# A nanobody against a Streptomyces Immunity 53 family protein

Target, an Immunity 53 family protein or one domain of it: MISNLKVLQQWYAAACDGDWEHSYGIRIETTDNPGWILSVDLTRTALYGRMCERENQCADGSWASIKSDGFEFVAACDPGSLERVIGYFIEFATAGSE

Starting nanobody: QVQLVESGGGLVQAGGSLRLSCAASGRTSYIHYMAWFRQAPGKEREFVAAVRDDGVRKYADSVKGRFTISRDNAKNTVFLQMNSLKPEDTAVYYCAALILYVENPILIKEWYWGQGTQVTVSS

Predicted structure:
Amino acid sequence: MISNLKVLQQWYAAACDGDWEHSYGIRIETTDNPGWILSVDLTRTALYGRMCERENQCADGSWASIKSDGFEFVAACDPGSLERVIGYFIEFATAGSE
Amino acid sequence: QVQLVESGGGLVQAGGSLRLSCAASGRTSYIHYMAWFRQAPGKEREFVAAVRDDGVRKYADSVKGRFTISRDNAKNTVFLQMNSLKPEDTAVYYCAALILYVENPILIKEWYWGQGTQVTVSS
């Protein structure tokens, strides 16, 4: 079973072209609420212009909130859900590719 | 709510320079990007340049090498240095700010806009 982090690493490596990773890229940060934010710059990727909005709350209190305006995919989540929001990005990135 | 006030526009000869400024006020703690867009008569508003809160800069291809964006986070002010101006740079230039924060369990991601400042480049 391949982890969402490993798949994210593979996506990142494929997006690198010697230029994109200098000005764009991926950012993972903690928040003060607390939790995580995952940000992916979509400029000059196949995902440019792709919109989404998704909100999930689970019975165990975990949550995620995702928005893409076509320029940047941003996902926020509770402290325990980073792997899950990485999965949501992967799903977003592979939607419509067969 | 964020309010944005642009200044520094005007008339300039081709090849000249201008420096635009934009000051943000109100709820400025969560400004993620400050940016400049422009709109020429009869055209859609287009992206010019942006600077992220950590200093990463982005430019439209049409201005790369000629325009420089910078940001003073302490004053919530963004600047656009425009060099080697061309008649096709003539437009109303709009300051914009992206507010990004988490209000558990919701991500808030919203753009705010200034009223614009005219830049006219004569040949």
């Amino acid at each position: 079973m391949i982890s969402n982090l490993k798949v994210l690493q593979q996506w990142y490596a494929a997006a690198c072209d010697g230029d994109w990773e200098h000005s764009y890229g991926i950012r993972i940060e903690t928040t003060d609420n607390p939790g995580w934010i995952l940000s992916v710059d979509l400029t000059r990727t196949a995902l440019y212009g792709r919109m989404c909005e998704r909100e999930n709350q689970c019975a165990d209190g975990s949550w995620a909130s995702i928005k893409s305006d076509g320029f940047e995919f941003v996902a926020a989540c509770d402290p325990g859900s980073l792997e899950r929001v990485i999965g949501y990005f992967i799903e977003f990135a592979t939607a419509g590719s067969e | 709510q964020v309010q944005l006030v642009e200044s520094g526009g005007g008339l300039v000869q081709a090849g000249g320079s201008l420096r635009l400024s934009c000051a943000a006020s109100g709820r400025t703690s969560y400004i993620h990007y400050m940016a400049w867009f422009r709109q020429a008569p009869g055209k859609e508003r287009e992206f010019v340049a942006a600077v992220r809160d950590d200093g990463v800069r982005k430019y439209a291809d049409s201005v790369k090498g000629r325009f420089t964006i910078s940001r003073d986070n302490a004053k919530n002010t963004v600047f656009l240095q425009m060099n080697s101006l061309k008649p096709e740079d003539t437009a109303v230039y709009y300051c914009a700010a992206l507010i990004l924060y988490v209000e558990n369990p919701i991500l808030i991601k919203e753009w705010y806009w200034g009223q614009g400042t005219q830049v006219t480049v004569s040949s």

The site lay mainly on the target's strands, where Ile37, Trp63, Val74 and Ala76 offered a nonpolar surface. Charged target residues, including Arg27, Asp41, Lys67, Asp69 and Glu72, lay around it. The binder's CDR3 covered the nonpolar part, while CDR1 and CDR2 made mostly polar contacts. Numbering is sequential along each chain, not an antibody scheme. All structures and binding outcomes here were computed, and none was measured.

## The CDR loops across the site

The first trial changed aspartate 54 to leucine in CDR2, where the aspartate had only grazed target Arg27. This sequence was predicted to bind more loosely and was set aside. It could not be placed reliably on the target, so no contacts explained the loss, though an acid may suit the neighborhood of Arg27 better than a hydrocarbon.

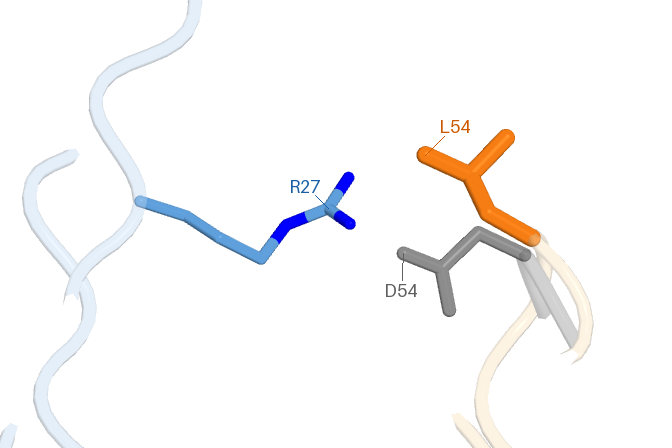
Aspartate 54 to leucine near target Arg27, with the old side chain gray, the new one orange and target residues blue, as in all close-ups. Only one of the repeated predictions is pictured each time, with dashes for its possible hydrogen bonds; the description keeps to bonds found in a majority of the models.

Trial 2 changed proline 105 to arginine and lysine 109 to leucine in CDR3. The proline had rested on target Gln57 and Trp63, and the lysine had lain against target Lys67 and Val74 while salt-bridging Asp69. This variant was predicted to bind better and became the best design so far. Both new residues kept the packing partners, although the salt bridge disappeared. Leucine may have suited Val74 and avoided a like charge beside Lys67, but neither substitution was tested alone.

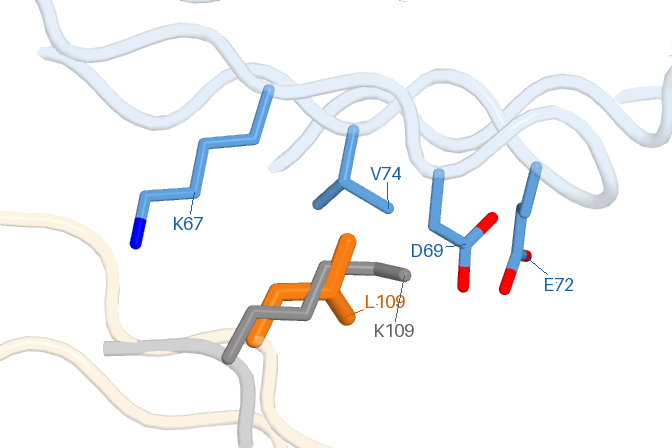
Lysine 109 to leucine, with target Lys67, Asp69, Glu72 and Val74.

Trial 3 changed histidine 32 to aspartate in CDR1, replacing a hydrogen-bond partner of target Glu72. For this binder, the substitution was computed to be binding-neutral, and it was not kept. Asp32 formed a salt bridge with target Arg27 but also sat near Glu72, so attraction and repulsion plausibly cancelled.

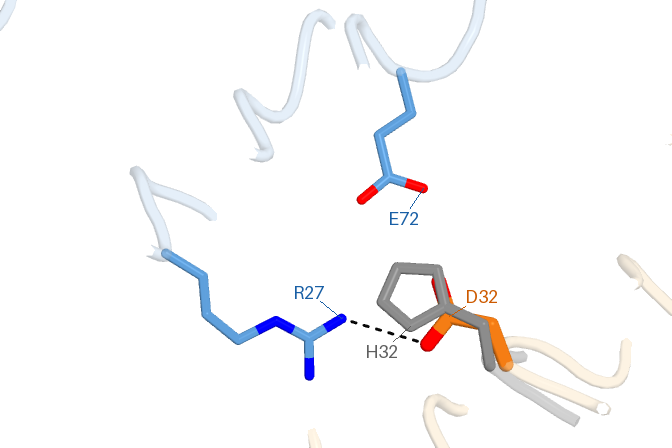
Histidine 32 to aspartate, with target Arg27 and Glu72.

Trial 4 changed arginine 105 to lysine and leucine 107 to tyrosine. The arginine had contacted target Gln57 and Trp63. The leucine had nestled among target Ser65, Ile66, Lys67, Val74 and Ala76, its backbone hydrogen-bonded to Ser65. The pair was predicted to be highly detrimental and was dropped. The binder took a different pose, with Lys105 hardly reaching Gln57 and Tyr107 lying against target Asn33 and Trp63, its backbone bonded to Gln57. The ring may have been too large for the leucine's niche.

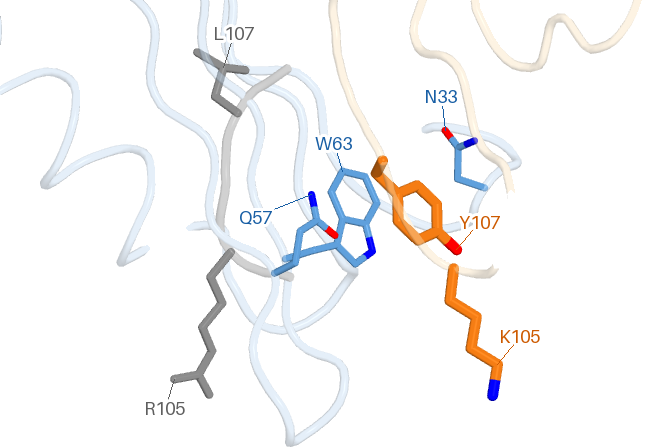
Leucine 107 to tyrosine and arginine 105 to lysine, with target Asn33, Gln57 and Trp63 and the old binder laid onto the new pose.

## The acidic patch and its surroundings

Trial 5 changed leucine 98 to arginine in CDR3, where the leucine had only brushed target Asp69 and Glu72. The resulting sequence was predicted to bind more tightly and became the best design so far. Arg98 formed salt bridges with both acids, probably supplying the countercharge that leucine could not. The gain came despite lost polar contacts from binder His32, Tyr33 and Asp53.

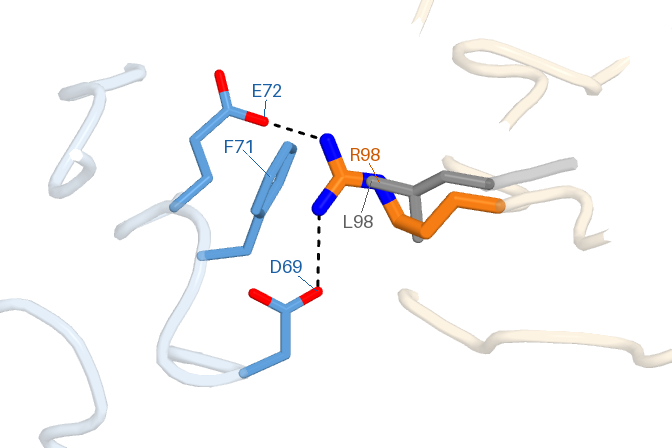
Leucine 98 to arginine, with target Asp69, Phe71 and Glu72.

Trial 6 changed arginine 105 to leucine and leucine 109 to methionine. The former had touched target Gln57 and Trp63, the latter target Lys67, Asp69 and Val74. Predicted binding stayed about the same, and neither was kept. The new residues retained those partners, and Met109 also reached target Ser68. Position 105 apparently did not need its charge.

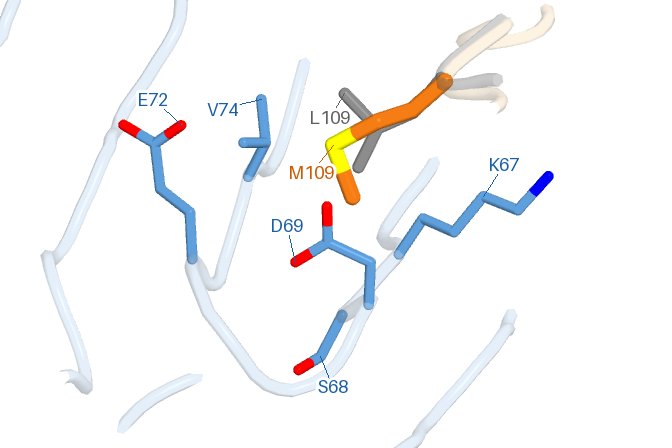
Leucine 109 to methionine, with target Lys67, Ser68, Asp69, Glu72 and Val74.

Trial 7 changed arginine 98 to proline, replacing the side chain that bridged target Asp69 and Glu72. In the prediction this greatly hindered binding, so the arginine stayed. No dependable arrangement of the complex emerged. Proline lacks both the charge and a backbone NH, so it may have distorted the base of CDR3 as well as abandoning the acids.

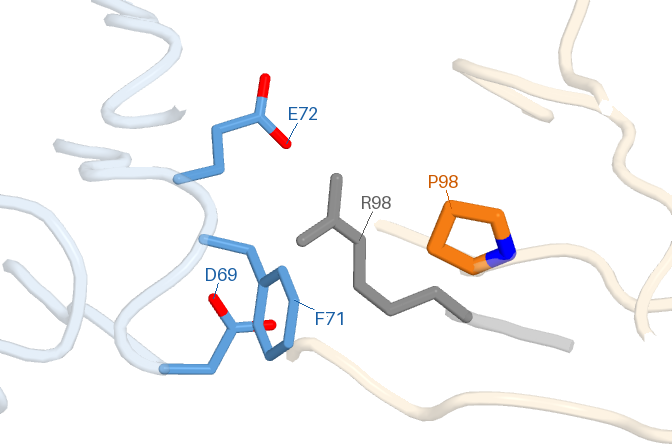
Arginine 98 to proline, with target Asp69, Phe71 and Glu72.

Trial 8 changed arginine 57 to serine in CDR2, where the arginine had made no lasting contact with the target. The substitution was predicted to be neutral and was not carried forward. Ser57 only skimmed target Ser23, suggesting that this position contributed little.

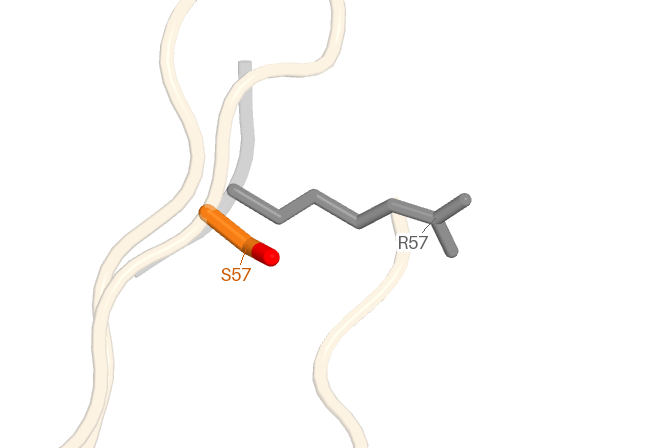
Arginine 57 to serine, with no target residue close enough to be drawn.

Trial 9 changed arginine 105 to tyrosine and leucine 107 to proline. The arginine had rested on target Gln57 and Trp63, and the leucine on target Ser65, Lys67, Val74 and Ala76. This sequence was modelled as binding far more loosely and was discarded. Pro107 lost the Lys67 contact and the leucine's backbone hydrogen bond to Ser65, which now bonded to the backbone of Tyr105. Proline cannot donate such a bond and may have disturbed the loop's fit, though the tyrosine could share responsibility.

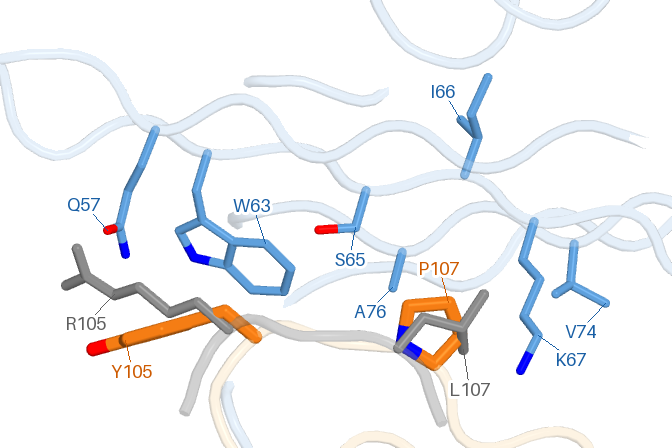
Leucine 107 to proline and arginine 105 to tyrosine, with target Gln57, Trp63, Ser65, Lys67, Val74 and Ala76.

Trial 10 changed arginine 52 to glutamate in CDR2 and arginine 98 to lysine. Arg52 had lain against target Arg27 despite their like charges, and Arg98 had paired with target Asp69 and Glu72. The variant was expected to bind about as well and was not adopted. Lys98 kept the salt bridges, suggesting that either base could serve. Glu52 paired with Arg27 but approached target Asp41, perhaps trading one repulsion for another.

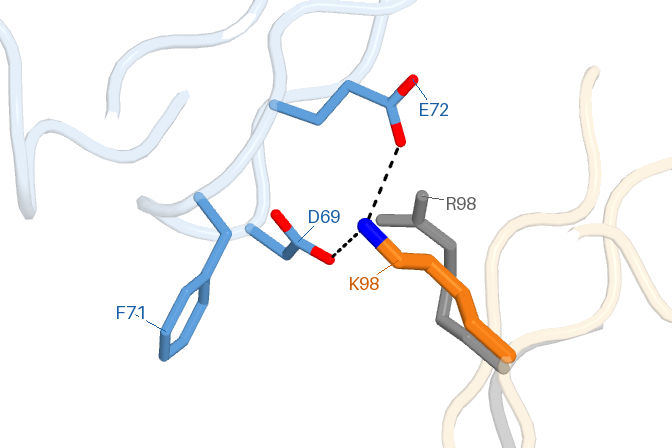
Arginine 98 to lysine, with target Asp69, Phe71 and Glu72.

## The nonpolar surface from Trp63 to Val74

Trial 11 changed histidine 32 to aspartate and valine 102 to isoleucine. By then the histidine only grazed target Arg27 and Glu72, while the valine touched target Asn33 and Trp63. Together the substitutions were predicted to help binding, giving a new best design so far. Asp32 made no steady contact, whereas the longer Ile102 also reached target Ile37 and Ala76. Better filling of this surface was the likelier cause, since Asp32 alone had been neutral, albeit in an earlier design.

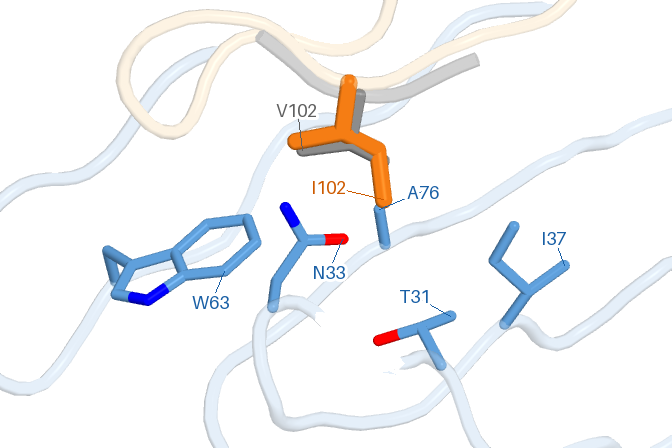
Valine 102 to isoleucine, with target Thr31, Asn33, Ile37, Trp63 and Ala76.

Trial 12 changed arginine 52 to glutamine and leucine 109 to arginine. The old residues had contacted target Arg27 and target Asp69 and Val74, respectively. The pair was predicted to be strongly detrimental and was dropped. Gln52 scarcely reached Arg27, and Arg109 left Val74 to lie against target Lys67 and Asp69. Binder Arg98 and Trp111 both lost their hold on Asp69, perhaps displaced by the new arginine, though either substitution could have contributed.

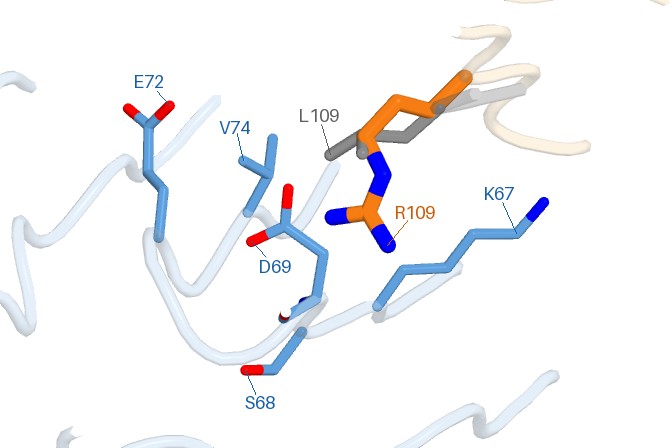
Leucine 109 to arginine, with target Lys67, Ser68, Asp69, Glu72 and Val74.

Trial 13 changed leucine 100 to phenylalanine and leucine 109 to proline. Both leucines had touched target Val74, and Leu109 also Asp69. The sequence was computed to bind much more loosely and was set aside. Phe100 stayed on Val74, but Pro109 touched only target Lys67, and binder Arg98 again lost its bridge to Asp69. A bulkier ring or a constrained backbone may have shifted CDR3.

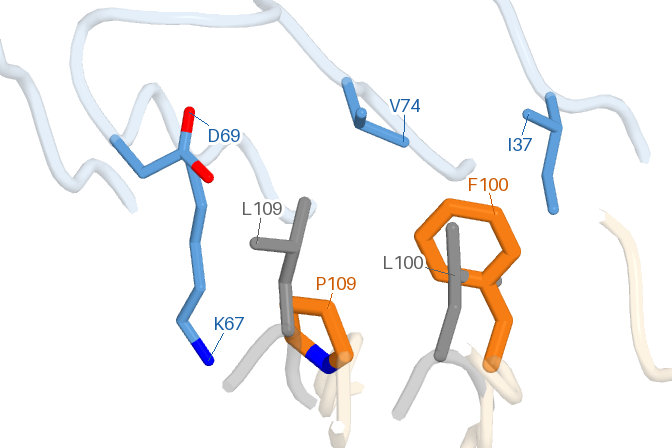
Leucine 109 to proline and leucine 100 to phenylalanine, with target Ile37, Lys67, Asp69 and Val74.

## Arg27 and the rim near Gln57

Trial 14 changed arginine 52 to isoleucine and isoleucine 106 to proline. The arginine had leaned on target Arg27, while the CDR3 isoleucine had lightly touched target Glu55, Gln57 and Ser65. This variant was predicted to bind far worse and was not kept. Both new residues made only glancing contacts, and binder Leu107 lost a backbone hydrogen bond it had been making to target Lys67. Proline may have bent the adjoining backbone, but its effect was not separated from that of Ile52.

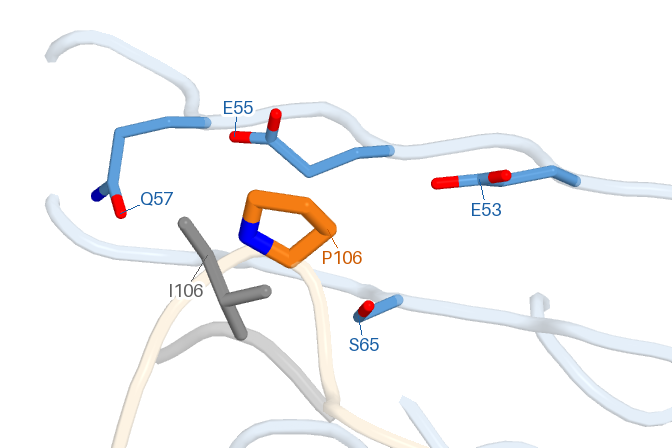
Isoleucine 106 to proline, with target Glu53, Glu55, Gln57 and Ser65.

Trial 15 changed arginine 52 to tyrosine, this time altering only the residue against target Arg27. In the model this severely hindered binding, and the arginine was retained. Tyr52 lay against Arg27 and hydrogen-bonded to target Glu72, which also paired with binder Lys58, while binder Arg98 lost Asp69. The ring may have rearranged the charged network. Loss of positive charge alone seemed insufficient as an explanation, because glutamate had been tolerated here alongside Lys98.

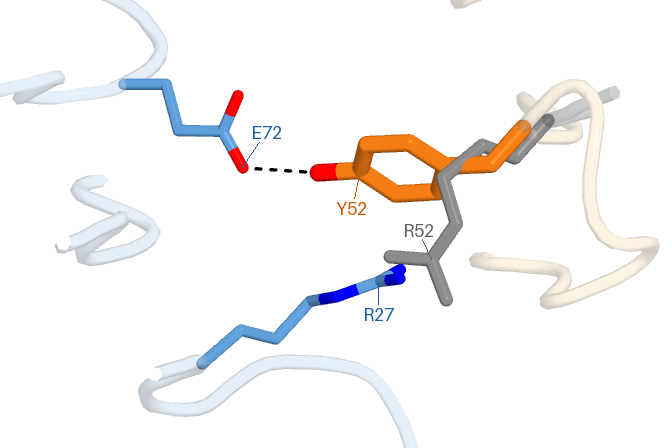
Arginine 52 to tyrosine, with target Arg27 and Glu72.

Trial 16 changed leucine 100 to tryptophan and arginine 105 to isoleucine, replacing contacts with target Val74 and Trp63, respectively. The pair was predicted to be detrimental and was dropped. Ile105 touched target Gln57 and Trp63, but Trp100 moved from Val74 to target Ile37, which binder Ile102 no longer reached. Tryptophan may have crowded its neighbor, although it was not tested alone.

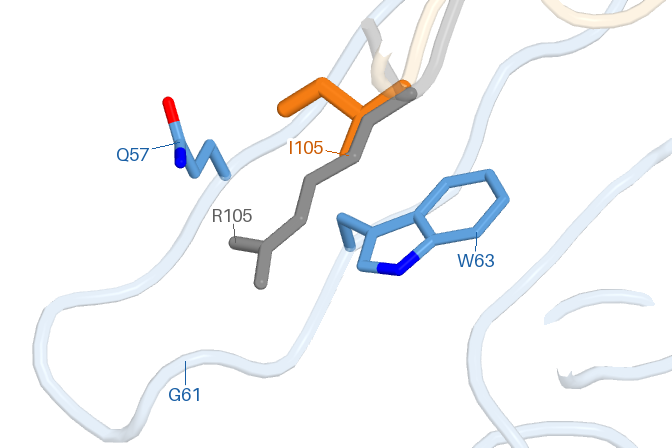
Arginine 105 to isoleucine, with target Gln57, Gly61 and Trp63.

## The resulting complex

The best design overall came from trial 11. It carried histidine 32 to aspartate, leucine 98 to arginine, valine 102 to isoleucine, proline 105 to arginine and lysine 109 to leucine. It was predicted to bind far better than the start, with a confidently modelled interface.

Final nanobody: QVQLVESGGGLVQAGGSLRLSCAASGRTSYIDYMAWFRQAPGKEREFVAAVRDDGVRKYADSVKGRFTISRDNAKNTVFLQMNSLKPEDTAVYYCAARILYIENRILILEWYWGQGTQVTVSS

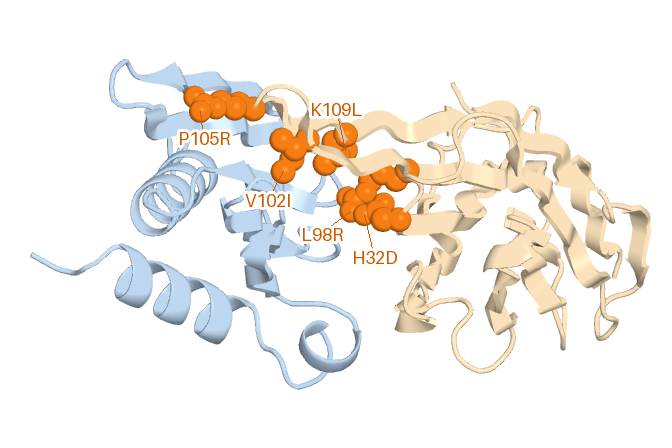
The whole final complex, with the target pale blue, the binder pale orange and side chains that differ from the start as orange spheres.

## What this target wants

The predictions favored a CDR3 that laid medium-sized aliphatic side chains across the target's strands: Leu100 on Val74, Ile102 against Ile37, Trp63 and Ala76, and leucine or methionine at 109 beside Val74. Binder Leu107 both covered Val74 and Ala76 and bonded through its backbone to target Ser65 and Lys67. Position 105, on target Trp63, accepted arginine or leucine.

They also favored arginine or lysine at binder position 98, facing target Asp69 and Glu72, with binder Trp111 also holding Asp69. Outside CDR3, binder Lys58 paired with target Asp41, and framework residues Phe37, Asp61 and Lys64 met target Phe71, Arg44 and Asp19, respectively, though these were never varied. Near target Arg27, the predictions favored keeping binder Asp54 and Arg52.

They disfavored proline at 98, leucine at 54 and tyrosine at 52. On the weaker evidence of paired substitutions, they also disfavored aromatic rings at 100 or 107, proline at 106, 107 or 109, arginine at 109, and glutamine or isoleucine at 52. Every variant seen to lose the salt bridge between binder Arg98 and target Asp69 was predicted to bind far worse.